# Side-chain replacements in a nanobody against ribosomal protein uL23

The target was large ribosomal subunit protein uL23.

Target sequence: MDAKINYPVISEKAVNMIETQNKITFIVTKDATKPEVKKAVEDRYKVKVEKVNMLRDMNGRKKAIVKLTKEFKASELASKIGMI

Starting nanobody, numbered sequentially along the chain: QVQLVESGGGLVQAGDSLRLSCAASGRTLSNARLGWFRQALGKEREFVAVIMGILGDTYYTDSVKGRFTISRDNAKNTVYLQMNSLKPEDTAVYYCARTDPGRLSSSGGLFDFEYWGQGTQVTVSS

This is the structural model for those sequences.
């Protein structure tokens, strides 16, 4: 299974969700599914994912909003991967 | 202050490999976001690859996954793009870019990069 994650989203809205909702947002491949994104994030970053919401932006790019379980702080992960 | 100079571009045939280099002057690259973008004639500049964070996490656009590898050498203050299995569609001017951590994206997902090189041409003939 190839990685489905293209890059993290570092907009003001996305960064605010890290602190307020324990969520990290990624641009993912066009064909990515919620279970695939959950597995990719858990395997790559050694966290547990509570849920994944999918949407498209105005440029047609697919976004995945990934909520971590409460045992994992999205802010700590975001700092380690250079988002903040 | 920070200057980026790309090298390693050229004319190659489909299936060939090239390695691009980007030498930085000024501050070290160790925790910066360092990326490669490309712009084909008549098209908008597009994201290719980024290496970021202290862990050196890497991300790629779909069309280059499995073929291109971004890396960095902090001792040489240099970032590289190894391009394997090149296709005519990879023909473009390739730009090296840098920004510091903590910068926000202005357009909802694409990194806003502060410093840009002048670009190096890569041409892949069929």
């Amino acid at each position: 299974m190839d990685a489905k994650i293209n890059y993290p989203v570092i907009s003001e809205k996305a960064v605010n969700m890290i602190e307020t909702q324990n969520k990290i947002t990624f641009i993912v491949t066009k064909d990515a599914t919620k279970p695939e994104v959950k597995k990719a994030v858990e395997d790559r970053y050694k966290v547990k994912v509570e849920k994944v919401n999918m949407l498209r932006d105005m440029n047609g790019r697919k976004k995945a909003i990934v909520k971590l379980t409460k045992e994992f702080k999205a802010s700590e992960l975001a700092s380690k991967i250079g988002m903040i | 202050q920070v200057q980026l100079v790309e090298s390693g571009g050229g004319l190659v045939q489909a299936g060939d490999s090239l390695r691009l280099s980007c030498a930085a002057s000024g501050r070290t690259l160790s925790n910066a976001r360092l990326g490669w973008f490309r712009q084909a004639l008549g098209k908008e500049r597009e994201f290719v690859a980024v290496i970021m964070g202290i862990l050196g996490d890497t991300y790629y656009t779909d069309s280059v996954k499995g073929r291109f590898t971004i890396s960095r050498d902090n001792a040489k203050n240099t970032v590289y793009l190894q391009m394997n299995s090149l296709k005519p569609e990879d023909t473009a001017v390739y730009y090296c870019a840098r920004t510091d951590p903590g910068r926000l994206s202005s357009s909802g997902g694409l990194f806003d990069f502060e410093y840009w090189g002048q670009g190096t041409q890569v041409t892949v003939s069929s």

Every structure here was a computed model, and every binding outcome was a prediction from such models rather than a measurement.

## L110P

The first candidate carried L110P in CDR3 and was predicted to improve binding over the starting design. Leucine had only grazed target Y7 and R61, whereas proline packed against Y7. Binder G108 gained a backbone hydrogen bond with target I10, although binder R33 lost its bonds to the backbone of target G82 and M83, and framework F47 left Y7. Proline restricts the backbone and sits well against aromatic rings, so it may have both shaped the loop and improved the fit. This candidate became the template, the best design so far and the basis for further replacements.

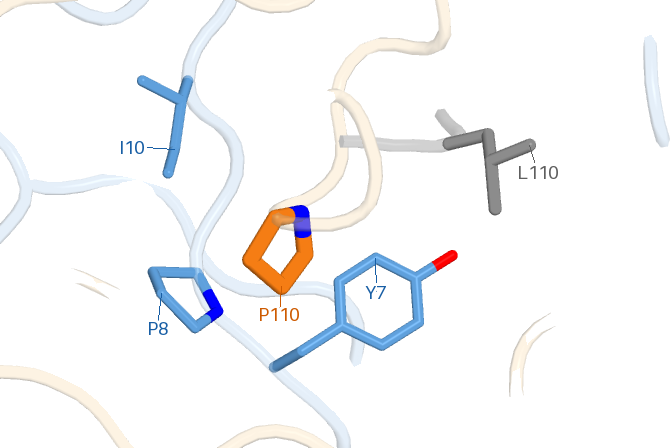
L110P is shown near target Y7, P8 and I10, with the old binder laid onto the new pose, the old side chain gray, the new one orange and target residues blue. These views use one predicted model apiece and draw its polar contacts as dashes; the text goes by what most predictions agree on, which may be fewer bonds.

## P101L and F111Y

Together, the CDR3 replacements P101L and F111Y ranked lower than the template. P101 had lain at the edge of target G82 and I84, and F111 had packed on target Y7. The candidate could not be placed reliably, so its contacts were unknown. Either a looser loop or the added hydroxyl could have been responsible.

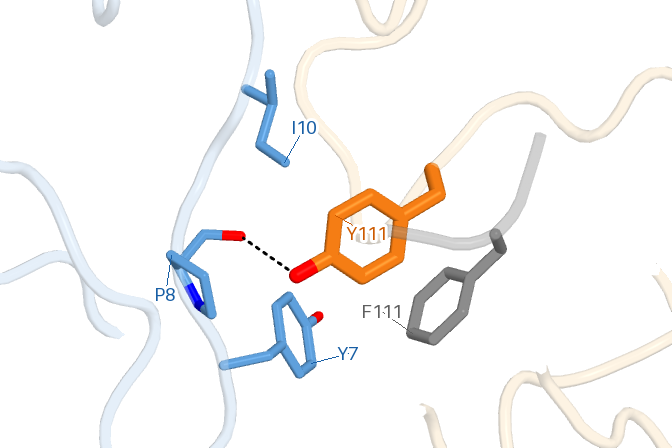
F111Y is shown with target Y7, P8 and I10.

## G102K and P110K

Lysines at CDR3 positions 102 and 110, G102K and P110K, were expected to hurt binding. G102 had brushed target M83 and I84, while P110 had rested on Y7. No dependable model of the complex emerged. Long, charged side chains may have suited these largely nonpolar surroundings poorly, but their effects could not be separated.

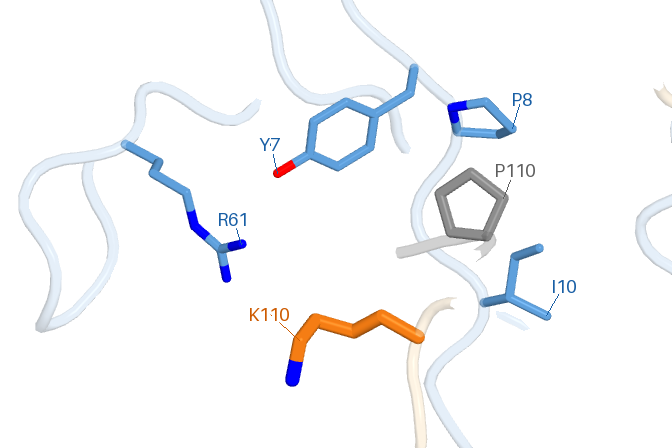
P110K is shown near target Y7, P8, I10 and R61, with the variant laid onto the earlier design's pose.

## L104V

L104V in CDR3 left predicted binding essentially unchanged, and the template was kept. Valine packed on the same helical target residues as leucine, E12 and V15. The extra reach of leucine was apparently unnecessary.

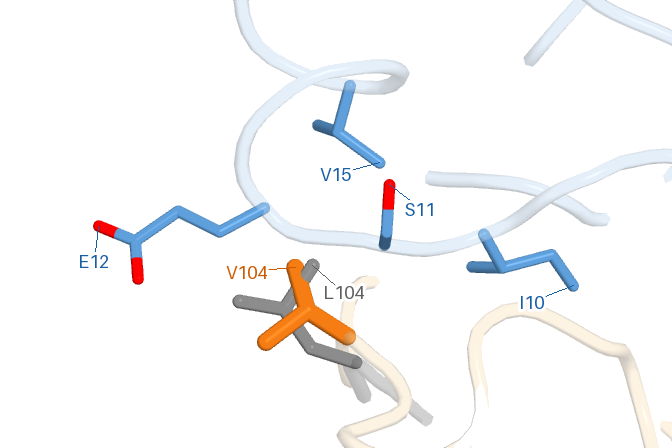
L104V is shown beside target I10, S11, E12 and V15.

## G53S and L104S

A candidate combining G53S in CDR2 with L104S in CDR3 was predicted to bind more weakly. G53 had lightly touched target K80, I81 and G82, and L104 had packed on E12 and V15. The new binding geometry was uncertain. Serine could have crowded the space at 53 or given up useful nonpolar surface at 104.

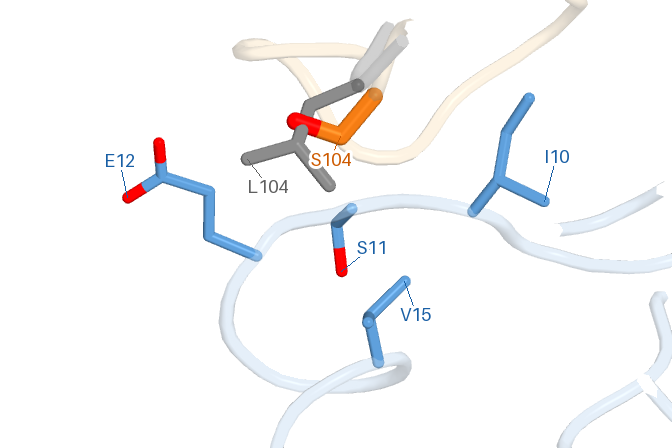
L104S is shown with target I10, S11, E12 and V15.

## G108F

With G108F in CDR3, the candidate ranked about level with the template and was not adopted. Glycine had formed a backbone hydrogen bond with target I10; phenylalanine instead packed on target Y7 and P8. Binder P110 and F111 both lost their packing on Y7, L104 shifted from target V15 to S11, and R33 regained its bonds to the target backbone at G82 and M83. The new ring seemed to exchange contacts with its neighbors for no net benefit.

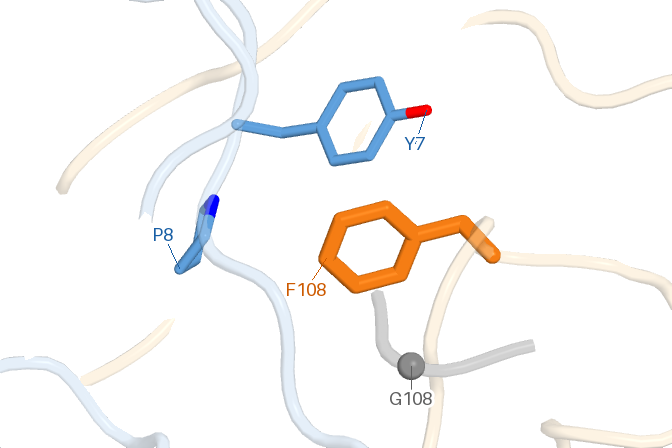
G108F is shown against target Y7 and P8, with the old binder laid onto the new pose.

## L104Y

L104Y was expected neither to help nor to hurt, so leucine stayed. Tyrosine preserved the packing on target E12 and V15 and extended it to S11. Since valine had also been neutral, this CDR3 position appeared to accept a wide range of sizes among side chains with nonpolar surface.

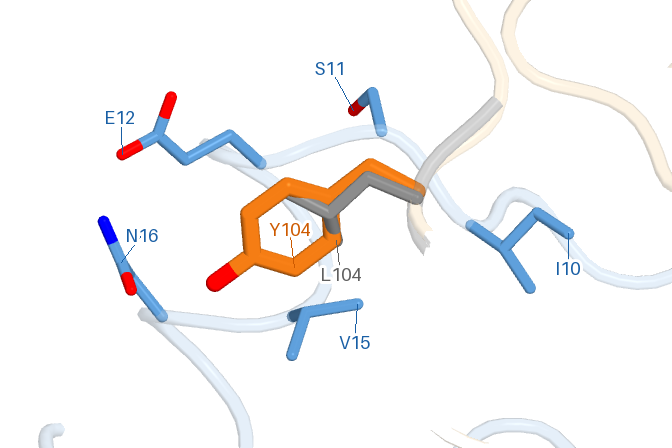
L104Y is shown alongside target I10, S11, E12, V15 and N16.

## M52W and G102S

M52W in CDR2 and G102S in CDR3 were jointly predicted to improve binding. Methionine had packed on target P8 and G82, while tryptophan spanned Y7, P8 and I81. Serine packed on target I84, which glycine had only skimmed, and binder P101 settled against G82. Binder L55 gave up a backbone hydrogen bond with target K80, and Y59 lost its packing on P8.

The broad indole ring plausibly filled the nonpolar space between the target's strand and helix better than methionine had, although the serine may also have contributed. Both replacements entered the template.

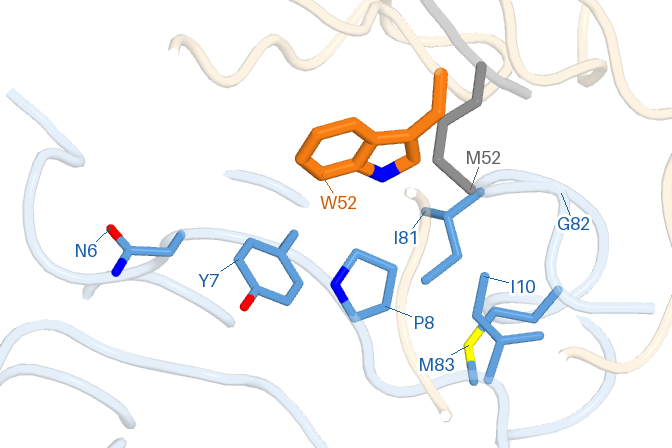
M52W is shown among target N6, Y7, P8, I10, I81, G82 and M83.

## Y59F and F111E

Pairing Y59F in CDR2 with F111E in CDR3 was predicted to impair binding severely. Y59 had packed on target N6 and Y7, and F111 on Y7. The model gave no trustworthy placement for the candidate. Putting a carboxylate where a ring had met the aromatic target surface was a plausible cause, but loss of the hydroxyl at 59 could not be excluded.

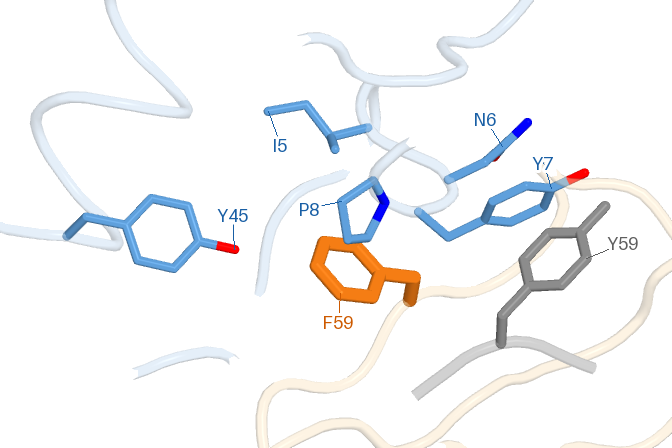
Y59F is shown with target I5, N6, Y7, P8 and Y45.

## N31Y and G108F

The candidate bearing N31Y in CDR1 and G108F in CDR3 ranked far lower. N31 had hydrogen-bonded to the backbone of target S79, while G108 had no stable contact in this template. The new contacts could not be established. Because G108F alone had been neutral, suspicion fell on exchanging the small amide at 31 for a bulky ring. That earlier comparison, however, preceded W52, which now occupied the same Y7 and P8 surface that F108 had used.

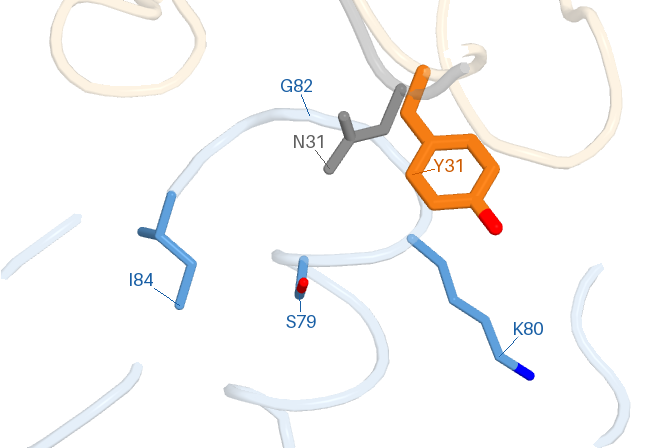
N31Y is shown near target S79, K80, G82 and I84, with the variant laid onto the earlier design's pose.

## P101N and R103E

Weaker binding was predicted for P101N with R103E, both in CDR3. Asparagine did not maintain proline's packing on target G82, and position 103 remained marginal to target I10 despite its reversed charge. Binder W52 gained a hydrogen bond to the backbone of target I81, but R33 lost its packing on I10 and S105 lost its backbone hydrogen bond with that residue. The pair may have disturbed the loop's seating around I10. Both candidates lacking P101 had ranked lower, though each carried another replacement.

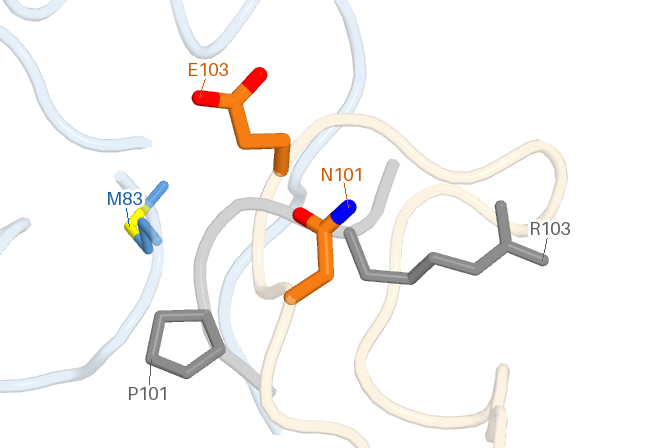
P101N and R103E are shown near target M83, with the old binder laid onto the new pose.

## I54T and F111Y

I54T in CDR2 and F111Y in CDR3 made no clear difference to the ranking and were not retained. Threonine kept isoleucine's packing and backbone hydrogen bond with target K80 and added a side-chain bond to its backbone. Tyrosine at 111 only grazed target Y7, where phenylalanine had packed. A small gain and loss may have cancelled, or neither may have mattered. The tolerance of Y111 here suggested that P101L had been the more likely liability in their earlier pairing.

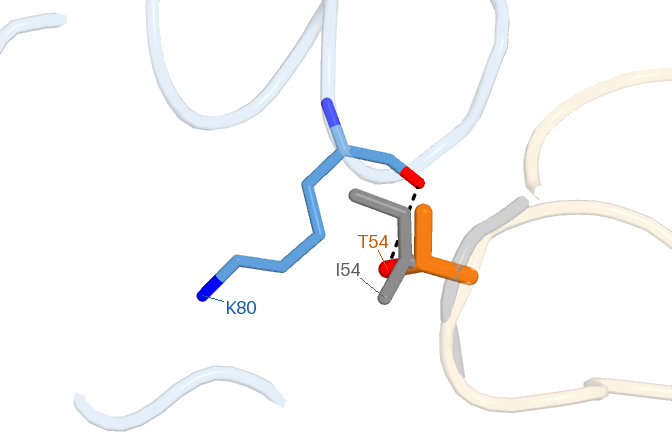
I54T is shown beside target K80.

## D100E and G108S

The CDR3 pair D100E and G108S was predicted to bind more tightly. Neither aspartate nor glutamate at 100 made a persistent target contact. Glycine at 108 had made none either, but with serine the backbone there hydrogen-bonded to target R61. Serine may have favored a loop shape that presented this backbone group, while an indirect effect of E100 remained possible. Both were carried forward in the template.

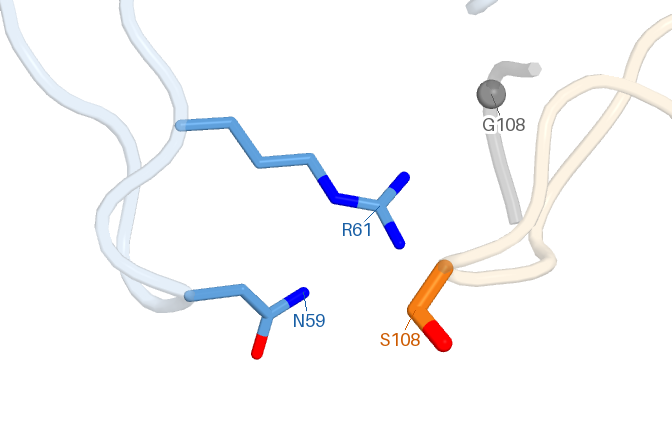
G108S is shown near target N59 and R61, with the old binder laid onto the new pose.

## T99A

T99A, near the start of CDR3, ranked higher and joined the template. Neither threonine nor alanine held a steady contact with the target, and the only change seen was that binder L104 stopped packing on target V15. The contacts did not explain the gain. A smaller side chain might have let the loop settle more comfortably.

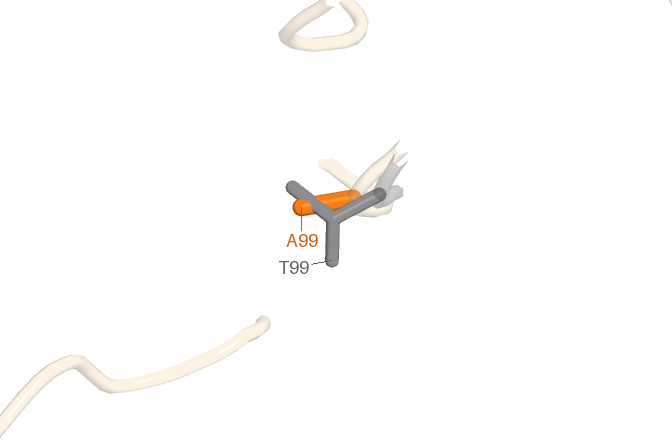
T99A is shown, with no target residue close enough to be drawn.

## G109R and P110R

Adjacent arginines in CDR3, G109R and P110R, were expected to hurt binding greatly. Position 109 still barely reached target R61, and R110 packed on Y7 as proline had, but binder F111 lost its packing on target P8. Added positive charge near R61 may have been unfavorable, as may the removal of both glycine's flexibility and proline's constraint. The earlier candidate with K110 was consistent with either charge or loop shape being the problem.

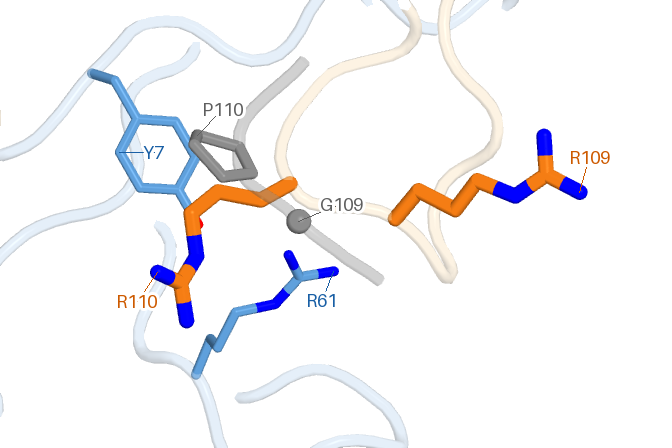
P110R and G109R are shown with target Y7 and R61.

## R33V

On its own, R33V in CDR1 was predicted to impair binding sharply. Arginine had packed on target I10 and hydrogen-bonded to the backbone of G82, whereas valine made no lasting contact. The losses spread into CDR3: P101 left target G82, L104 left I10, and S105 lost its backbone bond with I10. A new bond from the backbone of binder S107 to target R61 did not compensate.

Arginine's long stem and polar tip probably both gripped the target and supported CDR3. Its hydrogen bonds were unlikely to be the whole explanation, since the L110P candidate had lost them and still ranked higher.

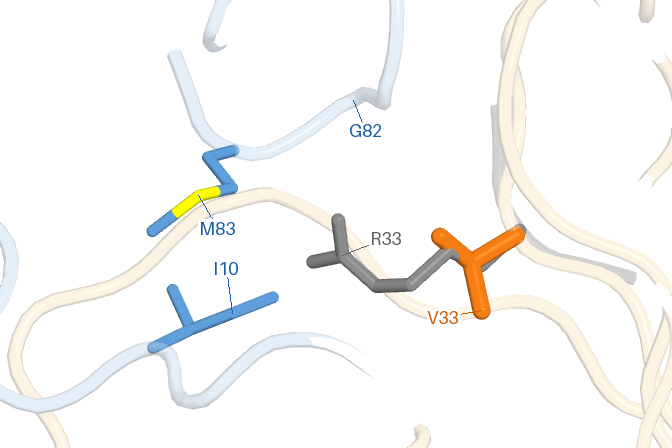
R33V is shown with target I10, G82 and M83.

## T58S

Predicted binding held steady with T58S in CDR2, and the template stayed as it was. Both residues made only glancing contact with target N6, so threonine's methyl group appeared to contribute little.

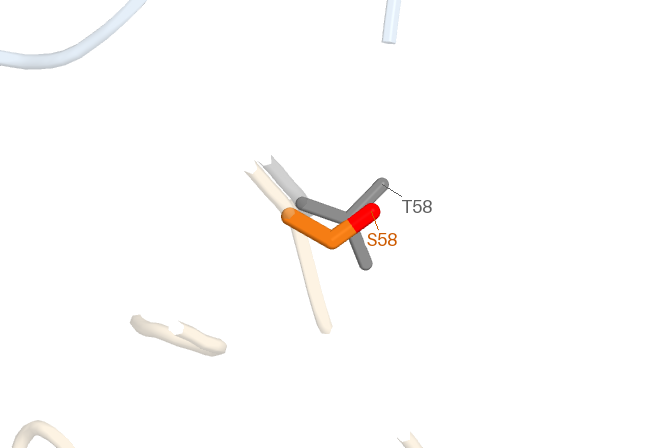
T58S is shown without target residues, none being near enough to draw.

## Y59N and R103W

Y59N in CDR2 together with R103W in CDR3 ranked far below the template. Y59 had packed on target N6 and Y7, while R103 had scarcely touched I10. The complex could not be modeled with confidence. Asparagine may have been too small to cover the strand, or tryptophan too bulky for the loop. Each of these positions had now been changed only in lower-ranking pairs, leaving their individual roles unresolved.

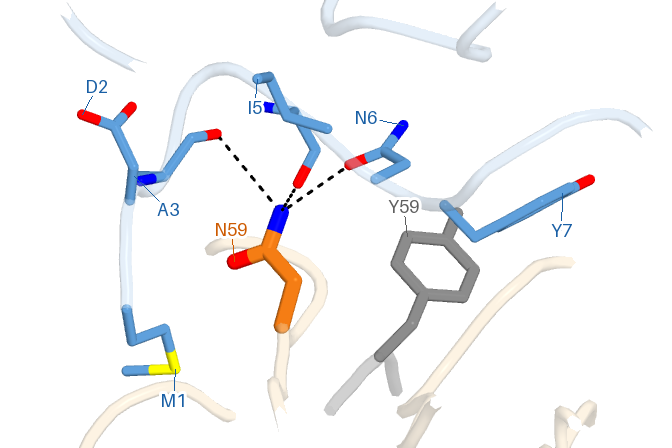
Y59N is shown with target M1, D2, A3, I5, N6 and Y7.

## R33G and G109I

The combination of R33G in CDR1 and G109I in CDR3 was predicted to bind much more weakly. R33 had engaged target I10 and G82, and G109 had lain at the fringe of R61. No reliable arrangement was found. Given the result for R33V, losing arginine could have sufficed, although a branched side chain at 109 might have added strain.

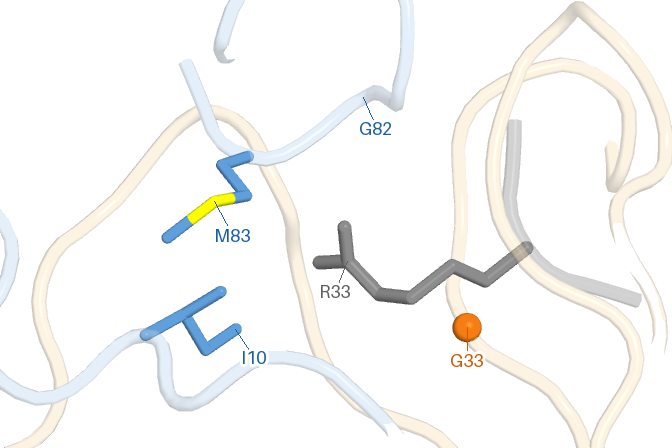
R33G is shown near target I10, G82 and M83.

## The resulting design

The best design overall was the template established by T99A, which carried M52W, T99A, D100E, G102S, G108S and L110P. It ranked far higher than the starting nanobody, and its predicted interface was moderately confident.

Final sequence: QVQLVESGGGLVQAGDSLRLSCAASGRTLSNARLGWFRQALGKEREFVAVIWGILGDTYYTDSVKGRFTISRDNAKNTVYLQMNSLKPEDTAVYYCARAEPSRLSSSSGPFDFEYWGQGTQVTVSS

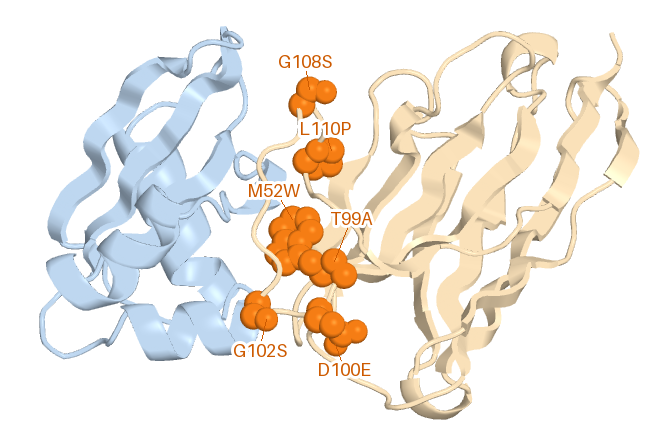
The whole final complex is shown with the target pale blue, the binder pale orange and the side chains that differ from the start as orange spheres.

## What the predictions favored against uL23

The predictions favored rings over the target's N6, Y7, P8 and I10 surface, supplied by binder W52, Y59, P110 and F111, with W52 also reaching target I81. Binder R33 had the clearest individual support: its long side chain linked target I10 to the backbone of G82. Nearby, P101 packed on G82 and S105 paired with the backbone of I10.

Around this center, binder N31 bonded to the backbone of target S79 and I54 engaged K80. L55 and D57 met target R44 and Y45, with the acidic D57 forming a salt bridge to R44, though neither binder position was varied. Position 104 accepted valine, leucine or tyrosine, and 58 accepted threonine or serine. Within CDR3, the models preferred alanine at 99 and, as parts of pairs, E100 and small serines at 102 and 108.

The clearest change to avoid was shortening R33. Paired replacements also argued, less directly, against positive charge at 109 and 110, an acid at 111, a bulky ring at 31, and giving up P101 or Y59. Extra contacts alone did not ensure a higher rank; the predictions generally favored keeping the packing around target Y7, P8 and I10 together with the loop shape that supported it.